The target is a DUF493 domain-containing protein from Calditrichota: MYKPEKIMIRLNNFMPNIEYPLQWKYSIIGRSLERIDKAVREVVDREYTLQFSHISSRGTYQSFILLVEVESEEMRESIFYDLKKHRDILHVL

The starting binder is a nanobody (VHH): QVQLVETGGGLVQAGGSLRLSCAASGNIFRILFNGWYRQAPGKQRELVAAIDDSGNPQYADSVQGRFTISRDNAKNAVYLQMNSLTPEDTAVYFCNALIRLRSGRRPQSVYWGQGTQVTVSS

In silico complex, binder last:
């Protein structure tokens, strides 16, 4: 933990506080709603919603917004990385 | 428990039209998404039309301007009006939906219909 005197240079930056719990949005791309929903069920062990976002030009891929209440930065990032590594998730933001 | 039933498929000559219907029955609170997919022999299933919770439609390029998706919330039904059909539109057409039930442990679930054949001859 830094002491204030060691950091003498001040930047007039506003750093927004993220207060938990809150609803978080993940943008998810996959081949079908069924595969996306199955992947989310395997990663998220609480209530969530999916909202349709986009269809790809050829209809091969679809994107959905995952909304889930997260209780901490640890949980938020854990969900992100578990989705990112899932075989049925092509992309997550 | 929800069931989706597609109707309206059949044989049509090129340049013709068909209207597909997909009716959802069961203990439905809200339909959050409807999609129409198609699968031709030897090809991957593709999403061709979708309609979101707000009623905003989207289409794959191959059907844009020819197909129209619509929804009747009172009947829990989604429709696909298909105009200017070509033999390349020949496929089994499936509807699906993301549905929130009036009661249950899950906030929402995915349901599929059994499909309806559309055949377009020249």
């Amino acid at each position: 933990m830094y002491k204030p005197e060691k950091i003498m240079i001040r930047l007039n930056n506003f750093m927004p506080n993220i207060e938990y719990p809150l609803q978080w949005k993940y943008s998810i791309i996959g081949r079908s709603l069924e595969r996306i929903d199955k992947a989310v069920r395997e990663v998220v062990d609480r209530e969530y919603t999916l909202q349709f976002s986009h269809i790809s030009s050829r209809g091969t891929y679809q994107s959905f917004i995952l909304l889930v209440e997260v209780e901490s930065e640890e949980m938020r990032e854990s969900i992100f990385y578990d989705l990112k590594k899932h075989r049925d998730i092509l992309h997550v933001l | 428990q929800v069931q989706l039933v597609e109707t309206g498929g059949g044989l049509v000559q090129a340049g013709g039209s068909l209207r597909l219907s997909c009716a959802a029955s069961g203990n439905i609170f809200r339909i959050l998404f409807n999609g129409w997919y198609r699968q031709a022999p030897g090809k991957q299933r593709e999403l061709v039309a979708a309609i979101d919770d707000s009623g905003n439609p989207q289409y794959a390029d191959s059907v844009q301007g020819r197909f129209t998706i619509s929804r009747d919330n009172a009947k829990n039904a989604v429709y696909l009006q298909m105009n200017s059909l070509t033999p390349e539109d020949t496929a089994v057409y499936f509807c699906n939906a993301l549905i929130r039930l009036r009661s249950g442990r899950r906030p929402q679930s995915v349901y599929w219909g059994q499909g309806t054949q559309v055949t377009v001859s020249s």

Residues are numbered sequentially along each chain, not by an antibody scheme. All structures and outcomes described here come from a computational model and remain untested by experiment.

The site combines a target helix, bearing L33, E34 and D37, with strands bearing L50, F52, I55, Q62 and F64. Target L33, L50, F52 and F64 form a hydrophobic patch, which the binder covers with F33 from CDR1 and with L98 and V110 from CDR3. On one flank, CDR3 runs past target E47 and T49. Elsewhere, CDR2 and the framework meet target F52, I55 and Q62 and the loop containing S57 and G59.

Each step makes substitutions in the parent, meaning the best design so far.

## Step 1: F33Q + N96L

Binder F33 rests against target L33, F52 and F64, while N96, at the base of CDR3, only grazes target L33. The pair is predicted to impair binding, and the starting design remains the parent.

The model cannot place this variant reliably, so its contacts are unknown. A polar amide is probably a poor replacement for a phenyl ring on a hydrophobic patch, but the effects of the two substitutions cannot be separated.

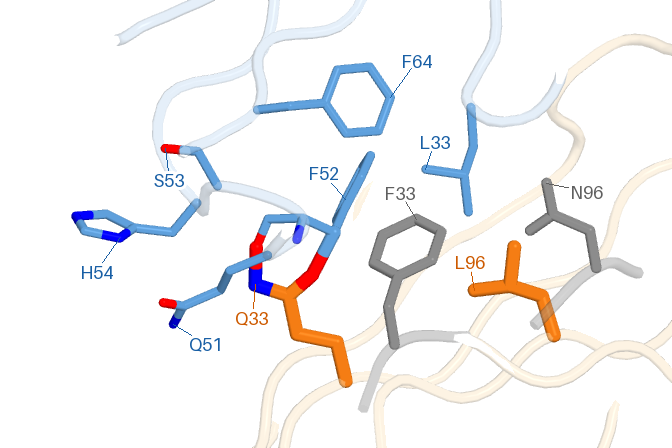
F33Q + N96L, with old side chains in gray, new ones in orange, and target residues including L33, F52 and F64 in blue. Here and below, any dashes link polar atoms that lie close in one sampled model; only those that persist from model to model count as bonds in the text.

## Step 2: L98I

In CDR3, L98 lies against target L33 and L50. With isoleucine here, predicted binding is much stronger, and the variant becomes the parent.

I98 keeps those contacts and also reaches target F64. Binder Q108 gains a hydrogen bond to the backbone of target L50, while binder R106 leaves target R41 and binder W112 loses its hydrogen bond to target E34. Isoleucine is the same size as leucine but branches closer to the backbone. That shape probably fits the patch better, and its preference for an extended backbone may help align CDR3 with the target strand.

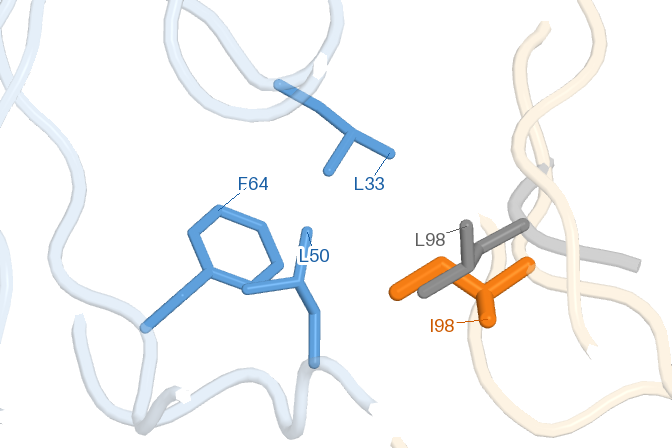
L98I beside target L33, L50 and F64.

## Step 3: N96T

Binder N96 makes only marginal contact with target L33. The threonine variant scores above the parent and is carried forward.

T96 is just as peripheral, so the contacts do not explain the gain. One possibility is that threonine, which favors strand conformations, steadies the base of CDR3.

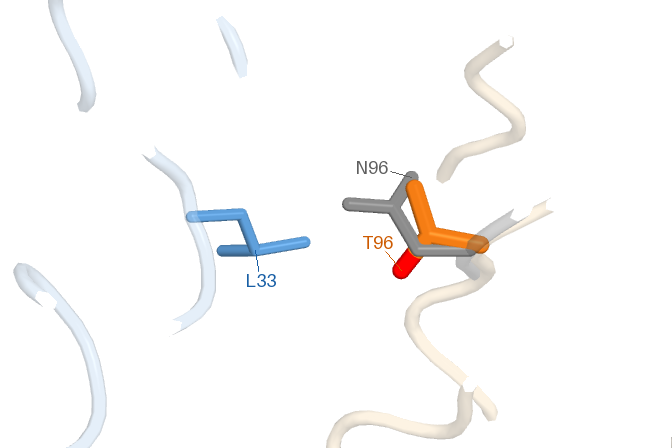
N96T near target L33.

## Step 4: P107S + Q108T

In CDR3, P107 leans on target E47, and Q108 contacts target T49 and hydrogen-bonds to the L50 backbone. Together the substitutions are predicted to improve binding, and they join L98I and N96T in the parent.

S107 hydrogen-bonds to the backbone of target Y48. T108 preserves the glutamine's interactions and adds a main-chain hydrogen bond with the Y48 backbone. Binder Y37 and T96 now settle against target L33, and binder R100 hydrogen-bonds to target T49. Replacing proline frees a backbone NH, and threonine suits an extended chain, so the segment plausibly pairs better with the target's strand edge. Neither substitution can be credited alone.

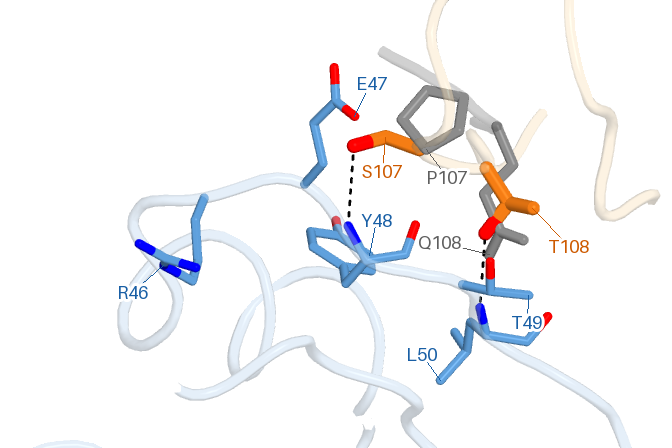
P107S + Q108T alongside target R46 through L50.

## Step 5: V110A

V110 of CDR3 sits against L33 and D37 of the target helix. Alanine is inferior by the score, so valine stays.

A110 still touches the same residues, and binder E46 gains contact with target G59. However, binder T96, R100 and R106 lose their respective contacts with target L33, T49 and E47. The likely cost is that a lone methyl group fills the space against the helix less completely.

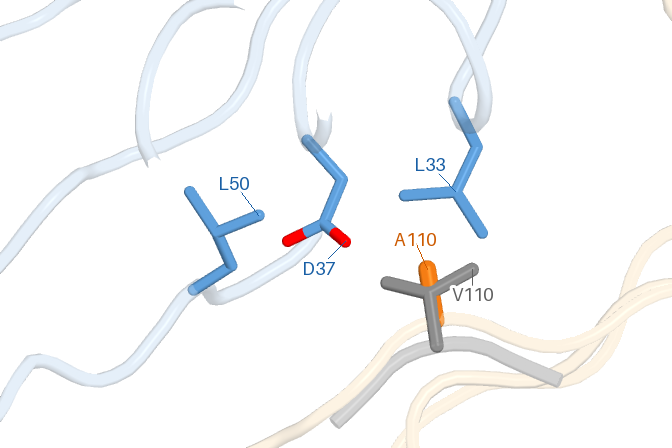
V110A with target L33, D37 and L50.

## Step 6: N56D

N56 lies in CDR2 and has no persistent contact with the target. The substitution is predicted to be neutral and is not kept.

D56 also stays clear of the target, which probably explains why the added negative charge matters little. Binder R106 loses touch with target E47 at no evident cost.

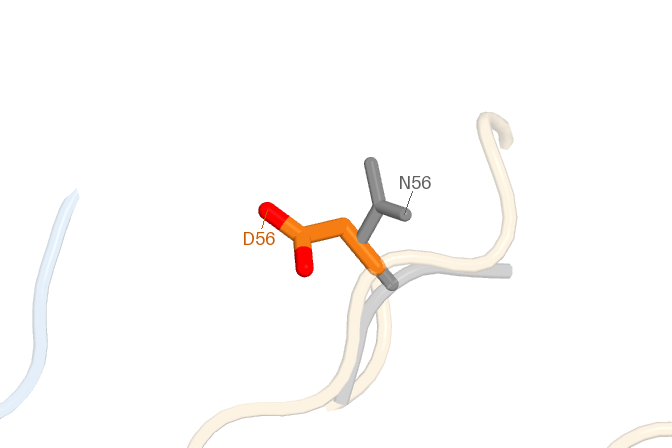
N56D, with no target residue close enough to be drawn.

## Step 7: F33V + I98V

In the current parent, binder F33 contacts target L33 and F52, and I98 contacts target L33, L50 and F64. The double variant scores far below the parent and is discarded.

No dependable binding arrangement emerges. Both side chains remain hydrophobic but shrink, which suggests that the patch needs sufficient volume as well as nonpolar character. How the loss divides between them is unknown.

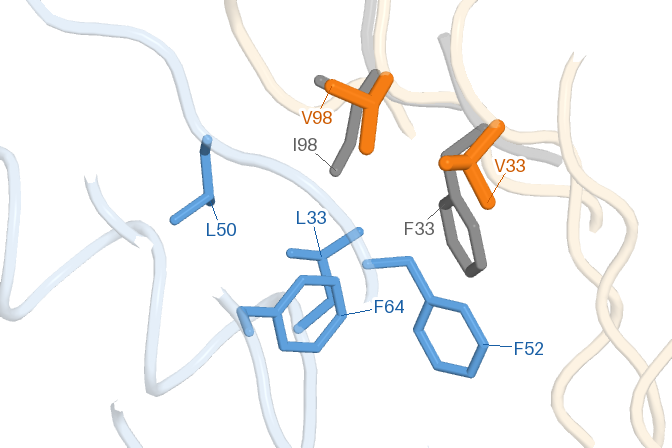
F33V + I98V laid onto the parent's pose, with target L33, L50, F52 and F64.

## Step 8: S107N

Binder S107 hydrogen-bonds to the main chain of target Y48. Predicted binding is much weaker with asparagine, and serine is retained.

N107 lies against target E47 instead, and the contacts of binder T96 with target L33 and binder R100 with target T49 disappear. Asparagine can form hydrogen bonds too, so polarity seems insufficient. Its larger side chain may not fit so close to the target backbone.

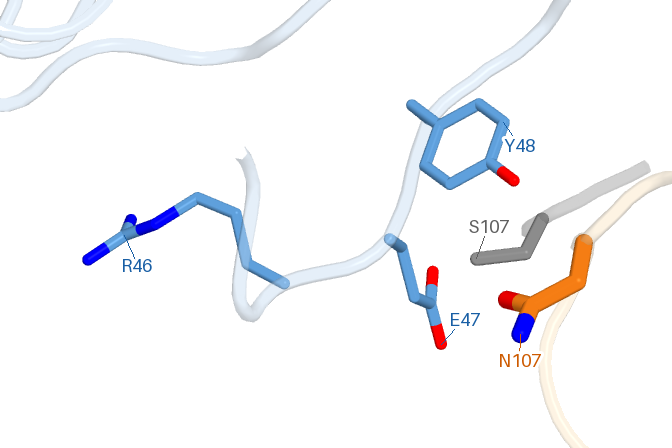
S107N next to target R46, E47 and Y48.

## Step 9: Y59F + R106E

Y59 in CDR2 just brushes target I55, and R106 in CDR3 rests on target E47. The variant scores about level with the parent, which stays in place.

F59 remains at the fringe of target I55, and E106 only skims target T49. Binder R105 now forms a salt bridge with target E47, perhaps compensating for the lost arginine. Binder S107 trades its hydrogen bond to target Y48 for contact with E47, and the T96 and R100 contacts lapse as well. These same losses occur in step 8, so they are unlikely to account for that penalty by themselves.

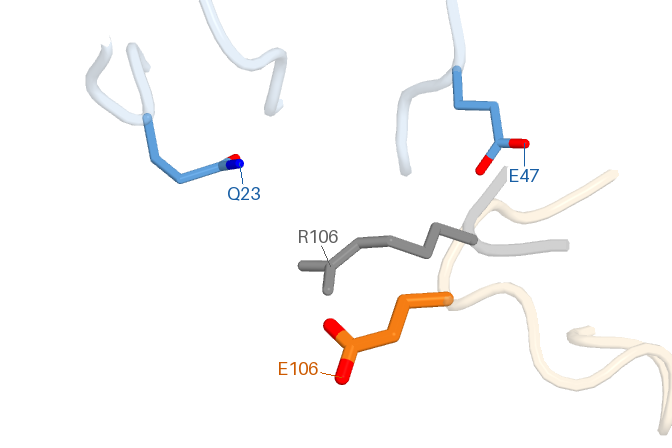
R106E with target Q23 and E47.

## Step 10: V110P

Binder V110 meets the target helix at L33 and D37. Proline is predicted to be strongly deleterious and is not adopted.

P110 touches the same helix residues, and binder T96, R100 and R106 lose their target contacts, as they do with alanine. The contacts therefore do not explain the larger penalty. Proline lacks a backbone NH and restricts the chain's angles, so it may strain this end of CDR3.

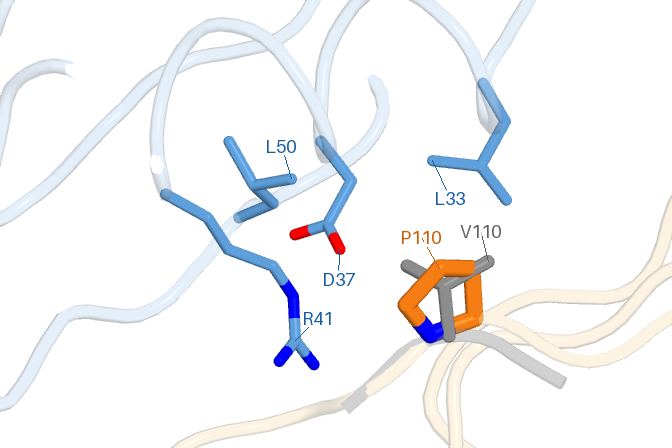
V110P among target L33, D37, R41 and L50.

## Step 11: T96I + I98V

Binder T96 and I98 both contact target L33, and I98 extends to target L50 and F64. The combination is far inferior by the score, leaving the parent unchanged.

The model finds no trustworthy placement for it. Added bulk at 96 apparently does not make up for less at 98, and may itself crowd the interface. I98V also appears in step 7, but neither step isolates it.

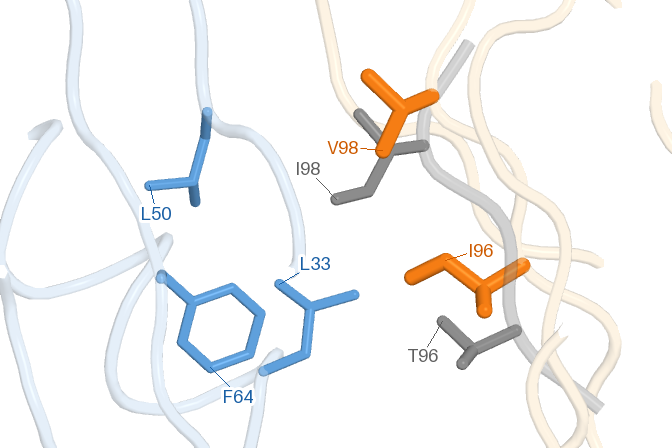
T96I + I98V with target L33, L50 and F64.

## Step 12: F33Y

The ring of binder F33 lies against target L33 and F52. Adding a hydroxyl to it is predicted to impair binding severely, so phenylalanine stays.

Y33 keeps the ring's contacts, binder Q58 gains contact with target H54, and binder R105 forms a salt bridge with target E47. In the framework, however, Y37 loses its packing against target Q62, Q44 its hydrogen bond to target R31, and R45 its salt bridge with target E34. A hydroxyl is costly to bury among nonpolar groups, and making room for it may shift the whole binder.

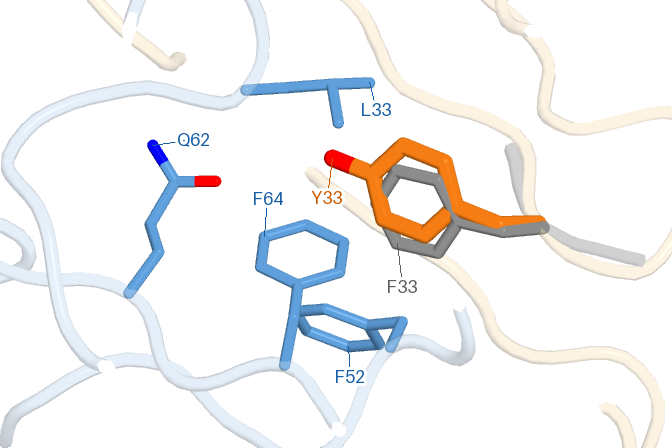
F33Y with target L33, F52, Q62 and F64.

## Step 13: V110K

Binder V110 occupies the space beside target L33 and D37. Lysine scores far below it and is rejected.

The resulting complex is too uncertain for contacts to be assigned. Although target D37 offers an opposite charge, the position also borders the hydrophobic patch, where a long, charged side chain is probably hard to accommodate.

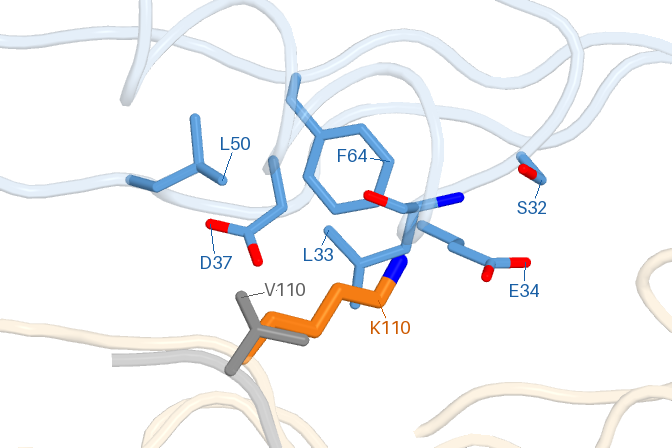
V110K laid onto the parent's pose, with target residues including L33, E34, D37 and L50.

## Step 14: S107I

In the parent, S107 is hydrogen-bonded to the backbone of target Y48. Isoleucine makes predicted binding much weaker and is not carried forward.

Like asparagine, I107 rests on target E47. Binder T108 gains a hydrogen bond to the Y48 backbone, but binder Y37 and T96 come away from target L33, and R100 from target T49. Since polar and nonpolar replacements both fare badly, size is the likelier common cause.

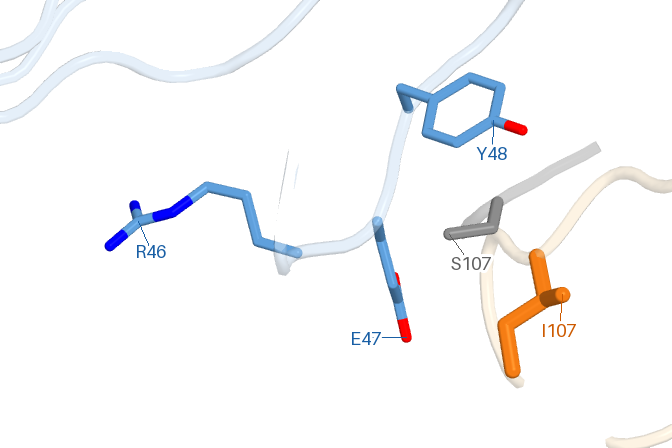
S107I beside target R46, E47 and Y48.

## Step 15: F33I

Binder F33 presents a flat aromatic surface to target L33 and F52. Isoleucine is predicted to be highly deleterious, and the parent stands.

The model does not settle on a bound position. A branched aliphatic group presumably cannot reproduce the ring's reach or its aromatic packing with target F52. Taken with F33Y, this suggests a need for both a ring and a nonpolar tip.

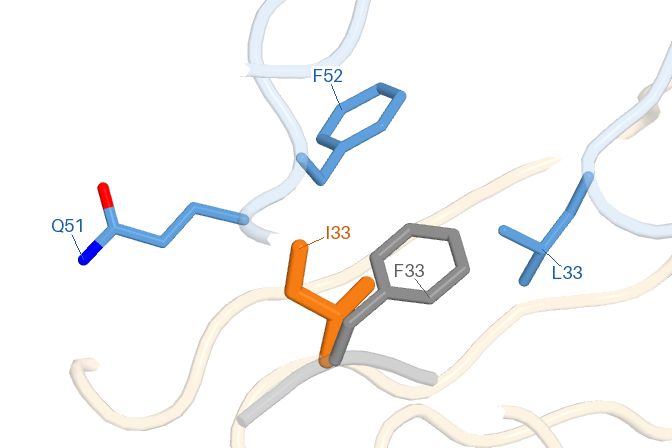
F33I laid onto the parent's pose, with target L33, Q51 and F52.

## Step 16: Q58G + S107K

Q58 in CDR2 lies on target F52 and I55 and hydrogen-bonds to the backbone of S53 and I55, while binder S107 bonds to the backbone of target Y48. The variant is far inferior by the score and is dropped.

Its orientation on the target is uncertain. Glycine removes a well-connected side chain, and lysine adds bulk where larger residues have already scored poorly. Either or both could be responsible.

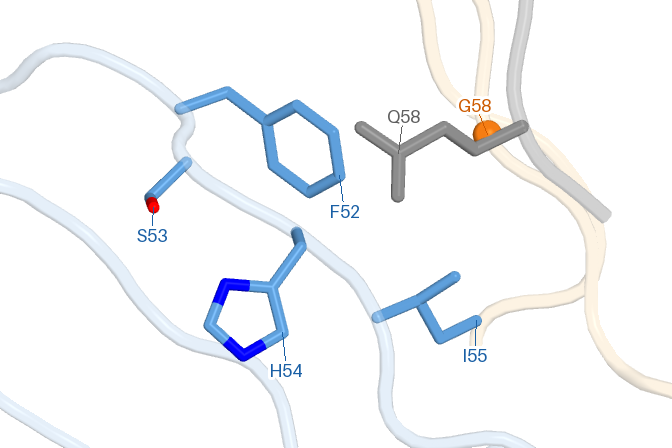
Q58G with target F52, S53, H54 and I55.

## Step 17: I98Y

Binder I98 nestles among target L33, L50 and F64. Tyrosine is predicted to impair binding greatly, so isoleucine remains.

No reliable complex is obtained. A large, rigid ring with a polar tip probably overfills a space that discriminates even between leucine and isoleucine.

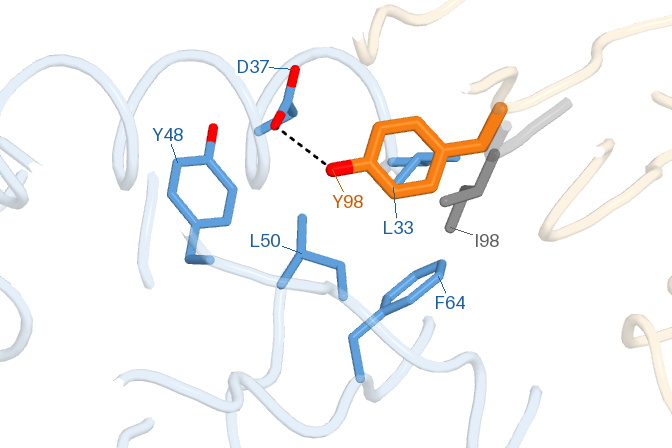
I98Y among target L33, D37, Y48, L50 and F64.

## Step 18: R106L

Binder R106 contacts E47 in a target loop. With leucine, predicted binding is essentially unchanged, and the parent is kept.

L106 makes only glancing contact with target T49. As in step 9, binder R105 forms a salt bridge with target E47, S107 shifts from target Y48 to E47, and T96 and R100 lose their target contacts. Similar results with basic, acidic and nonpolar residues suggest that position 106 contributes little.

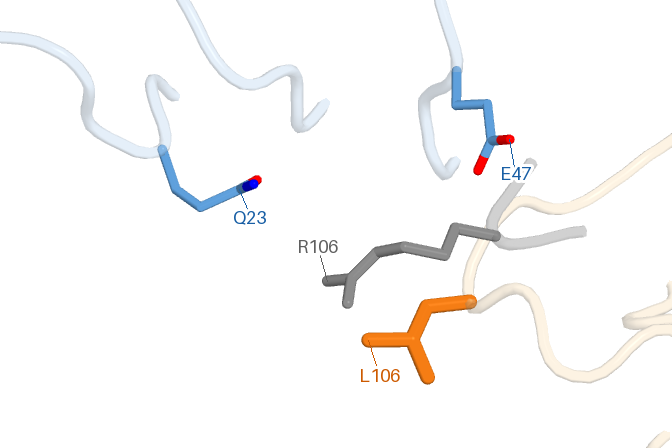
R106L near target Q23 and E47.

## The final design

The best design overall arises in step 4, carries N96T + L98I + P107S + Q108T, and scores far above the start. Its interface is modelled with confidence.

Its sequence is: QVQLVETGGGLVQAGGSLRLSCAASGNIFRILFNGWYRQAPGKQRELVAAIDDSGNPQYADSVQGRFTISRDNAKNAVYLQMNSLTPEDTAVYFCTAIIRLRSGRRSTSVYWGQGTQVTVSS

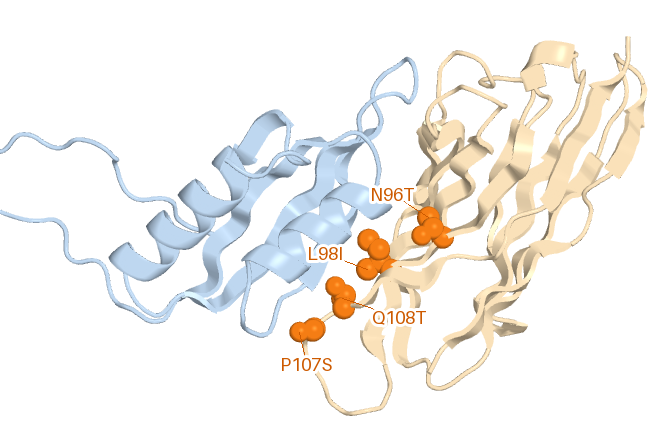
The whole final complex, with the target in pale blue, the binder in pale orange, and side chains that differ from the start as orange spheres.

## What this target wants

The predictions favor closely fitted nonpolar side chains over target L33, L50, F52 and F64. Among the residues tried, that means phenylalanine at binder position 33, isoleucine at 98 and valine at 110, supported by threonine at 96. Along target Y48 to L50, they favor a CDR3 segment that can hydrogen-bond to the backbone, with a small serine at 107 paired with threonine at 108.

Binder Q58 and framework residues Y37, Q44, R45, L47 and D61 extend the modelled interface, though none is tested alone. Positions 56, 59 and 106 tolerate the substitutions tried without predicted benefit.

The predictions argue against shrinking the central hydrophobic side chains or adding a hydroxyl or charge to them, against proline at 110, and against bulkier residues at 107.